# Mutating a minibinder against a bacterial Pleckstrin homology domain

The target is a bacterial Pleckstrin homology domain-containing protein from Lentzea.

Target sequence: MAKTEVHDGRLVVEFTAWERIFTWRRRLEVPLEAIKAVRREPHPFLTPHGVRIAGAEVAGVGKAGIWRGRRGRQLVAVRSGRTAVWVVTEGYGEVLVTAPDDVIAALEAVT

Starting minibinder: MNPSELAFKLFKEILKELKEEYGVKEISGEQEFKLLEKFGEVYVKNIKEMYEVLEYFEETGEIPEGLKAFRKAKKALTELFKEIVINQ

Backbone model:
């Protein structure tokens, strides 16, 4: 599962090996000031993601990749049965990642 | 087809071959996920050679059994498949 944290004024997501295949990066760093909206997603597998550019899914377990939605690129790394956070950014697209509750709360506090 | 989609398709073909070889009809989502994680580890460690594997697979539609990176992936997945699917 990708590691998600808030560190040095940035949202940092570090992807696992298989997730790198589909997200085309080792990590994502987003300055907190670029974050426009934050929303908890308790059922992230069912959330619409637009058109799949690259992605992999193991049904009922995990999903990762890049989708293109209405507001541009959406970067996804989620696990079934775990809360994800949906983050809308300026300049970094949308991010949908499974994250610890304390990380989600920290993100909510900056918007 | 982009390299990421080809890589996932190759993974699924390897998994299909392993299921056939060992007479397994289905595996759980958690078992498949562990195999995908292992495939990813081999893939990123051998990324340049994996592009050669993917090119062969795209051009022929067949498993490139003679290519070194494929053999590494098949060996790692076979070992894990036997551990978590057969010997559990």

Every structure and binding outcome described here is a computational prediction, not a measurement.

## Design 1: E5L and F33M

What happens when the starting binder, our first baseline, takes E to L at position 5 and F to M at position 33?

Prediction: The modelled interaction gets much weaker. The binder's E5 forms a salt bridge with target R52 and a hydrogen bond to the backbone of G55, and leucine can make neither. M33 keeps the phenylalanine's contacts with target W18, V58, V61 and R79 and adds G62. The lost polar contacts are a plausible cause, but neither mutation is tested alone.

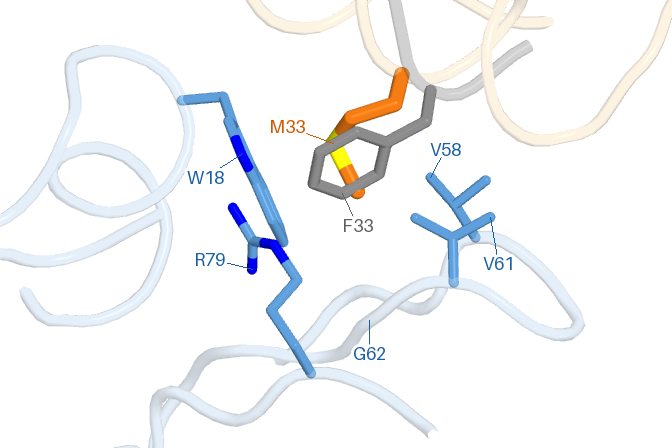
F to M at position 33, with the old side chain in gray, the new one in orange, and target W18, V58, V61, G62 and R79 in blue. Throughout, dashed lines are the polar contacts of just the one model drawn; the discussion ignores those that don't recur across predictions.

## Design 2: A7V

How does A to V at position 7, in the binder's first helix, affect binding?

Prediction: It is expected to reduce affinity sharply. Alanine only grazes target I21, while valine rests against it. The closer contact brings no benefit, perhaps because a branched side chain crowds this spot or suits the helix less well.

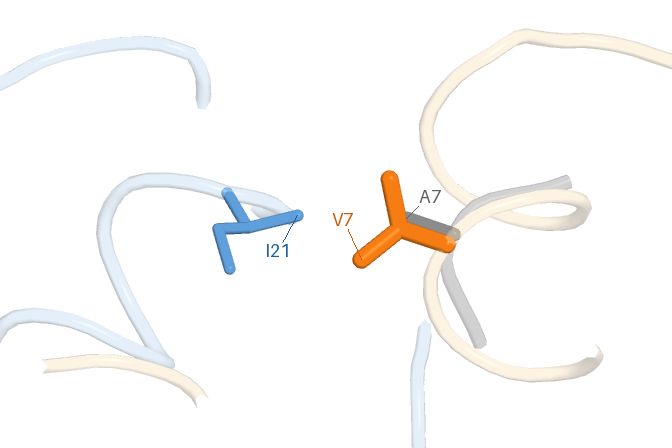
A to V at position 7, beside target I21.

## Design 3: Y43M

What does Y to M at position 43, in the second helix, do?

Prediction: This design is predicted to bind far worse. Both side chains lie against target I21, which now gains contact with the binder's V44 and loses its packing with S4. A broad, rigid ring may hold this region in place better than flexible methionine.

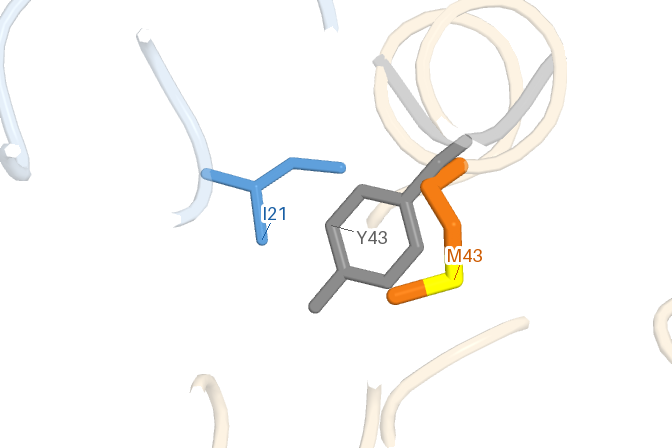
Y to M at position 43, beside target I21.

## Design 4: S4F and F8N

What comes of pairing S to F at position 4 with F to N at position 8?

Prediction: The pair is predicted to be very harmful, and no reliable binding pose emerges. In the baseline, S4 nestles against target I21 and F22 and hydrogen bonds to W24 and the I21 backbone, while F8 covers target F22 and A56. Replacing a small hydroxyl with a bulky ring, or a ring with a polar amide, could each be disruptive.

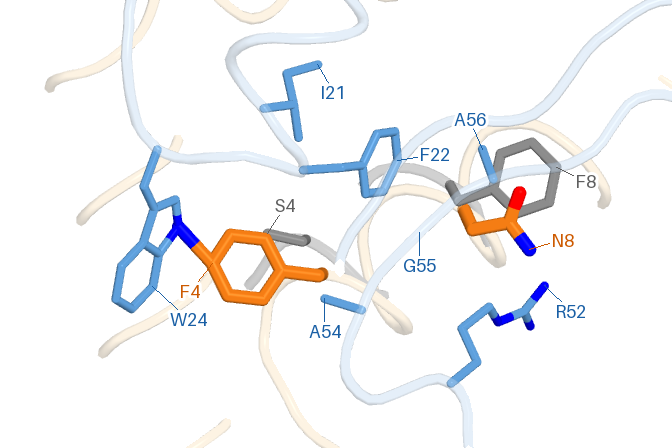
S to F at position 4 and F to N at position 8, with target residues including I21, F22, W24 and A56.

## Design 5: S4A and F8Y

How about S to A at position 4 with F to Y at position 8?

Prediction: Binding is predicted to be much worse, again with an uncertain pose. Tyrosine retains an aromatic ring, but alanine lacks serine's hydrogen-bonding hydroxyl. That casts suspicion on position 4, though this pair cannot settle it.

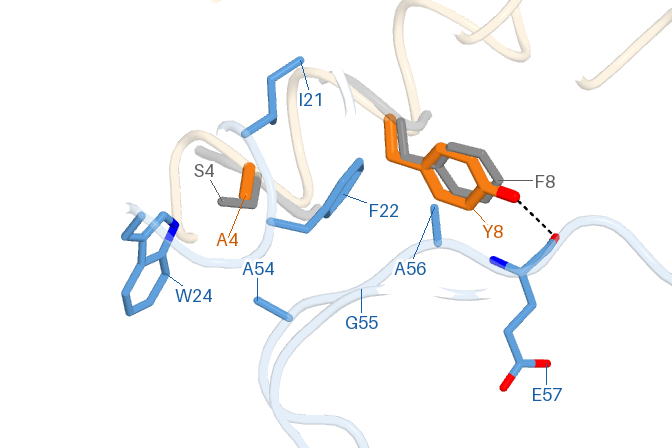
S to A at position 4 and F to Y at position 8, with target residues including I21, F22, W24 and E57.

## Design 6: P3F

What is the effect of P to F at position 3?

Prediction: The mutation is predicted to be helpful, and this design becomes the baseline. Neither residue makes lasting contact with the target, so contacts do not explain the gain. The mutation may alter how the start of the first helix presents its neighbors.

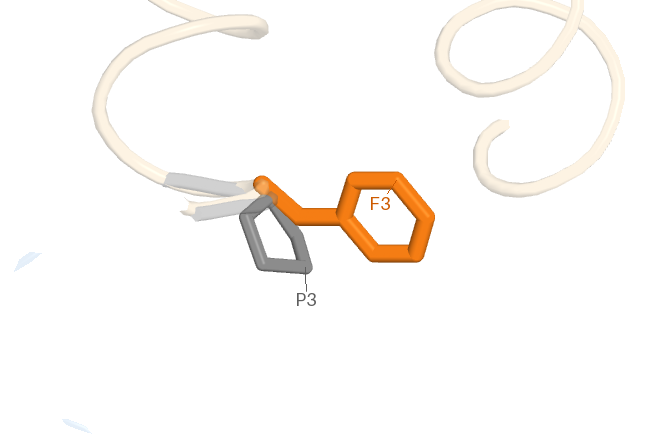
P to F at position 3, with no target residue close enough to draw.

## Design 7: N2W

How does the binder fare with N to W at position 2?

Prediction: The modelled interaction weakens greatly. N2, in the opening loop, hydrogen bonds to the backbone of target I53, whereas tryptophan finds no stable partner. The binder's M1 now touches target W24, apparently a poor substitute for that bond.

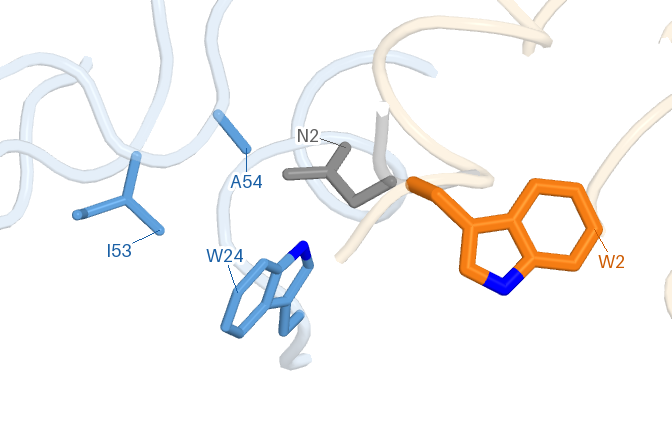
N to W at position 2, near target W24, I53 and A54.

## Design 8: E5D, F8M and G40S

What follows from E to D at position 5, F to M at position 8 and G to S at position 40?

Prediction: Together they are expected to reduce affinity substantially. Aspartate keeps the charge but loses the bonds to target R52 and G55, probably because it is shorter. M8 still touches target F22 but no longer A56, while S40 presses on target A17 and W18, which glycine only brushes. Any of these changes could contribute.

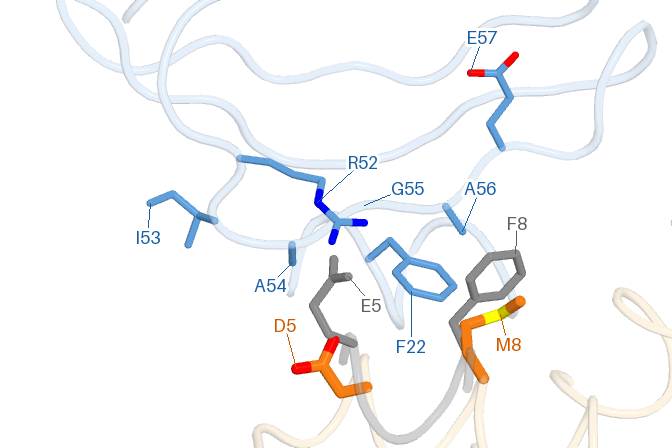
F to M at position 8 and E to D at position 5, with target residues including F22, R52, G55 and A56.

## Design 9: E5F, F8L and E32D

What if we combine E to F at position 5, F to L at position 8 and E to D at position 32?

Prediction: The combination is predicted to be very harmful, leaving no trustworthy pose. It removes the charge that pairs with target R52, takes the ring away from target F22 and A56, and shortens a side chain that leans on target V58. Their separate effects are unknown.

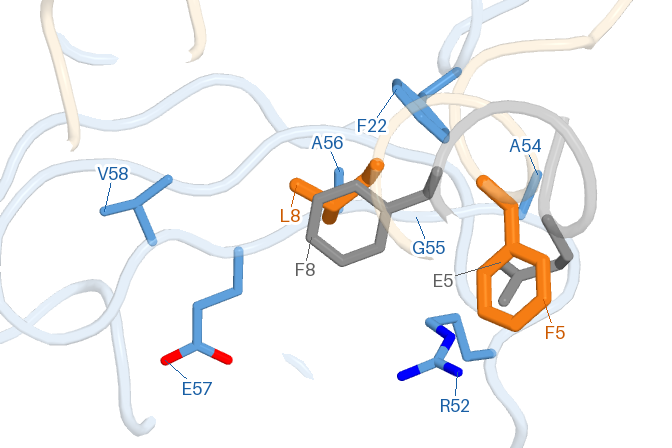
E to F at position 5 and F to L at position 8, laid onto the baseline's pose, with target residues including F22, R52 and A56.

## Design 10: S4L and F33Y

What do S to L at position 4 and F to Y at position 33 do together?

Prediction: The design is predicted to bind far worse and cannot be placed with confidence. Y33 preserves the ring that the baseline sets against target W18, V58, V61 and R79. L4 adds bulk and removes serine's hydroxyl, making it the likelier cause.

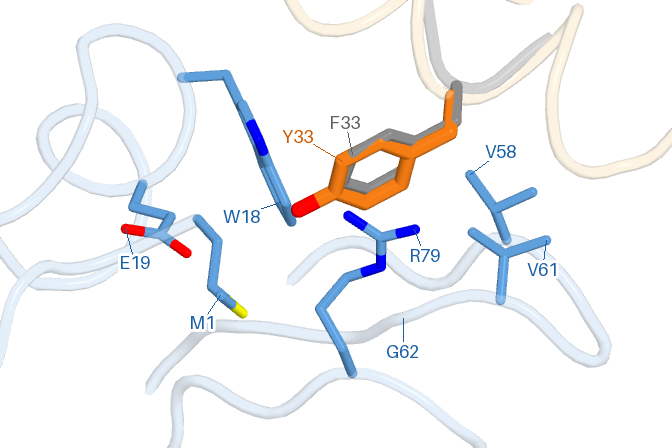
F to Y at position 33, with target residues including W18, V58, V61 and R79.

## Design 11: F8Y

What does F to Y at position 8 do alone?

Prediction: It is predicted to be harmless, and the baseline stays. Tyrosine keeps the contacts with target F22 and A56 and adds a hydrogen bond to the E57 backbone, with no clear benefit. This points toward the loss of serine as the trouble in design 5, although that design had a different baseline.

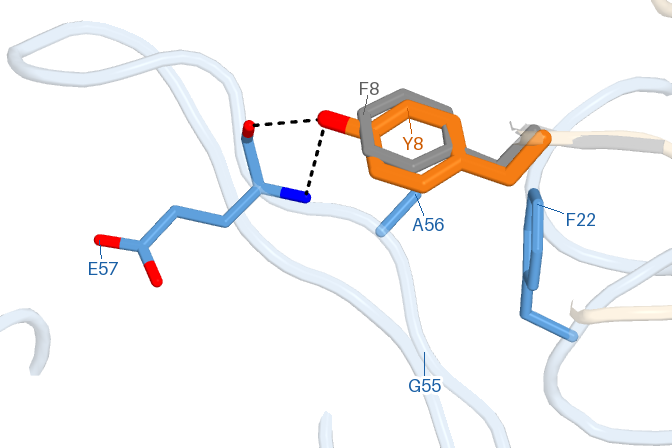
F to Y at position 8, with target F22, G55, A56 and E57.

## Design 12: F8Y and A73V

And if F to Y at position 8 comes with A to V at position 73?

Prediction: The pair is expected to enhance affinity, and both mutations enter the baseline. Y8 makes the same contacts as in design 11, so the gain seems to need V73, in the third helix. Since position 73 has no consistent target contact, its effect is probably indirect. Elsewhere, the binder's F39 now meets target I21, and its E30 eases off target V61.

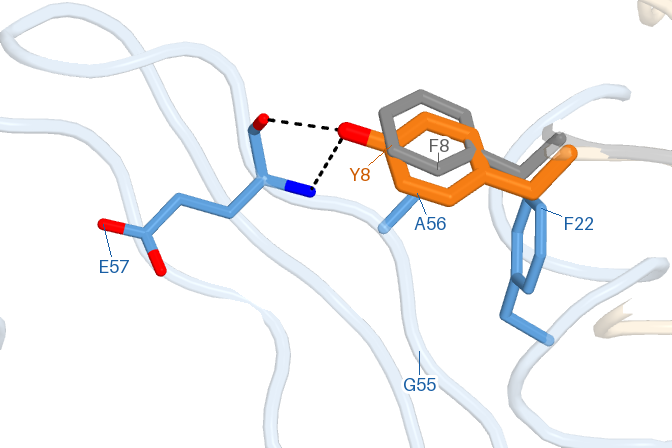
F to Y at position 8 in design 12, with target F22, G55, A56 and E57.

## Design 13: L67K

Does L to K at position 67 matter?

Prediction: The modelled interaction is essentially unchanged, and the baseline keeps leucine. Neither side chain in this binder loop engages the target, which may be why a charge is tolerated.

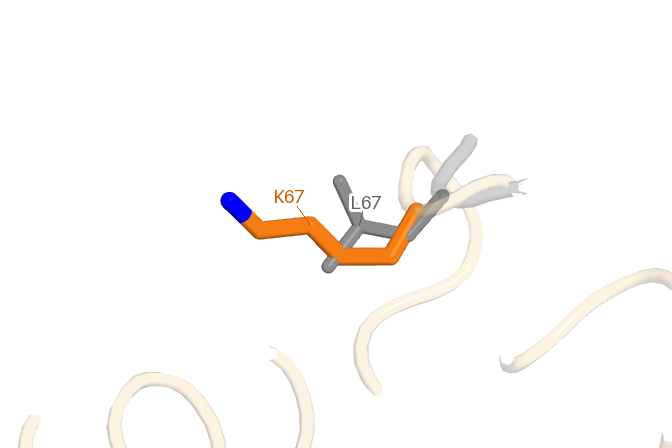
L to K at position 67, with no target residue close enough to draw.

## Design 14: F33Y, E58G and I63F

What results from F to Y at position 33, E to G at position 58 and I to F at position 63?

Prediction: The modelled interaction gets stronger, and all three mutations join the baseline. Y33 contacts target W18, V58, V61 and R79, just as phenylalanine does, and binder positions 58 and 63 make no steady target contact before or after. The contacts do not reveal the source of the gain. Tyrosine is evidently acceptable here, adding to the suspicion on L4 in design 10.

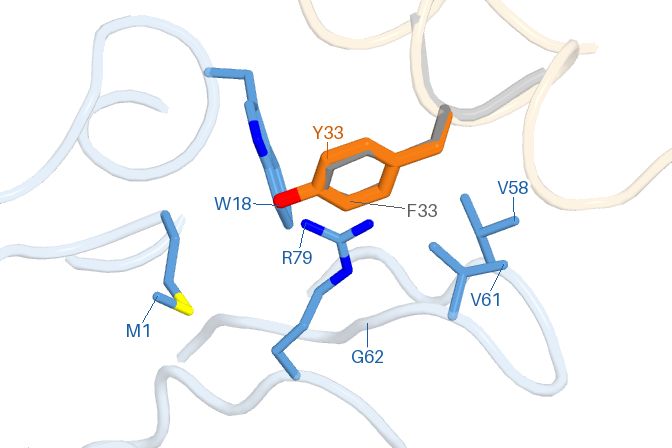
F to Y at position 33, with target M1, W18, V58, V61, G62 and R79.

## Design 15: Y8K

How does Y to K at position 8 play out?

Prediction: It is predicted to be harmless but no better, so tyrosine stays. Lysine's long hydrocarbon stem still reaches target F22 and A56, and a hydrogen bond to the G55 backbone replaces the one to E57. Its positive charge lies near target R52, seemingly at little net cost. A ring is therefore not essential here.

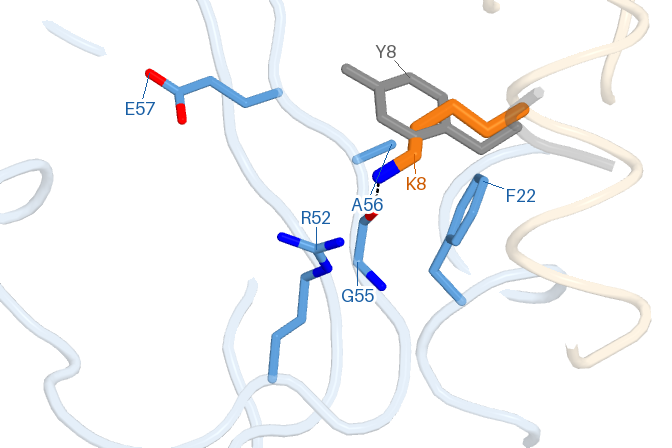
Y to K at position 8, with target F22, R52, G55, A56 and E57.

## Design 16: E30D

What changes with E to D at position 30?

Prediction: Expected affinity stays about level, and the baseline is kept. Both side chains only skim target V61, so length probably matters little. A hydrogen bond appears between the binder's Y33 and target W18, without an evident gain.

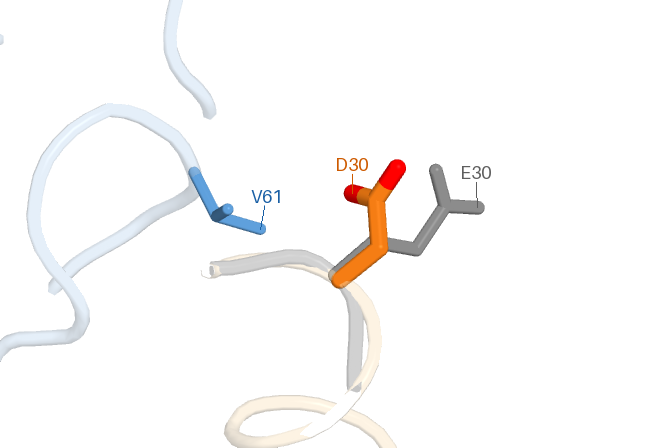
E to D at position 30, beside target V61.

## What this target wants from a binder

The best design overall is design 14: MNFSELAYKLFKEILKELKEEYGVKEISGEQEYKLLEKFGEVYVKNIKEMYEVLEYFGETGEFPEGLKAFRKVKKALTELFKEIVINQ

It carries P3F, F8Y, F33Y, E58G, I63F and A73V. It is predicted to bind far better than the starting binder, with a confidently modelled interface.

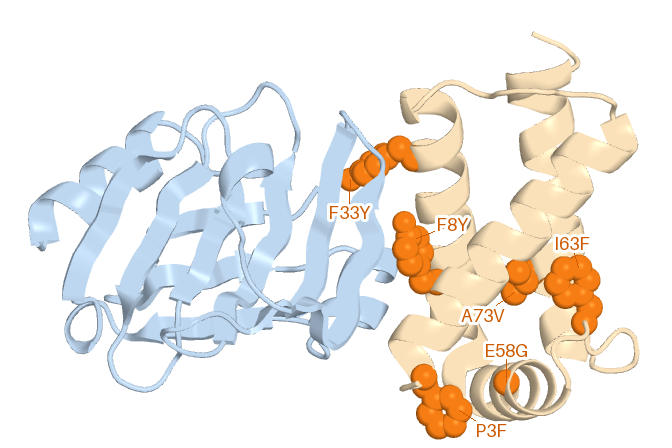
The final complex, with the target in pale blue, the binder in pale orange and the mutated side chains as orange spheres.

The predictions favor keeping the binder's early polar residues: N2 for the backbone of target I53, a small hydroxyl at position 4 for target I21 and W24, and glutamate's charge and reach at position 5 for target R52 and G55. Every design that replaces one of these is predicted to bind far worse, though only N2 is tested alone.

At position 8, they favor a side chain that spans target F22 and A56, as F, Y and K do. In the second helix, they favor an aromatic residue at position 33 against target W18, V58, V61 and R79, and Y43 against target I21. The binder's E32, L36, E37, F39 and V44 complete the packing.

Near target I21, the predictions argue against valine at position 7 and methionine at position 43, so an extra contact is no guarantee of improvement. Positions away from the interface are worth exploring, since every predicted gain includes a mutation with no steady target contact.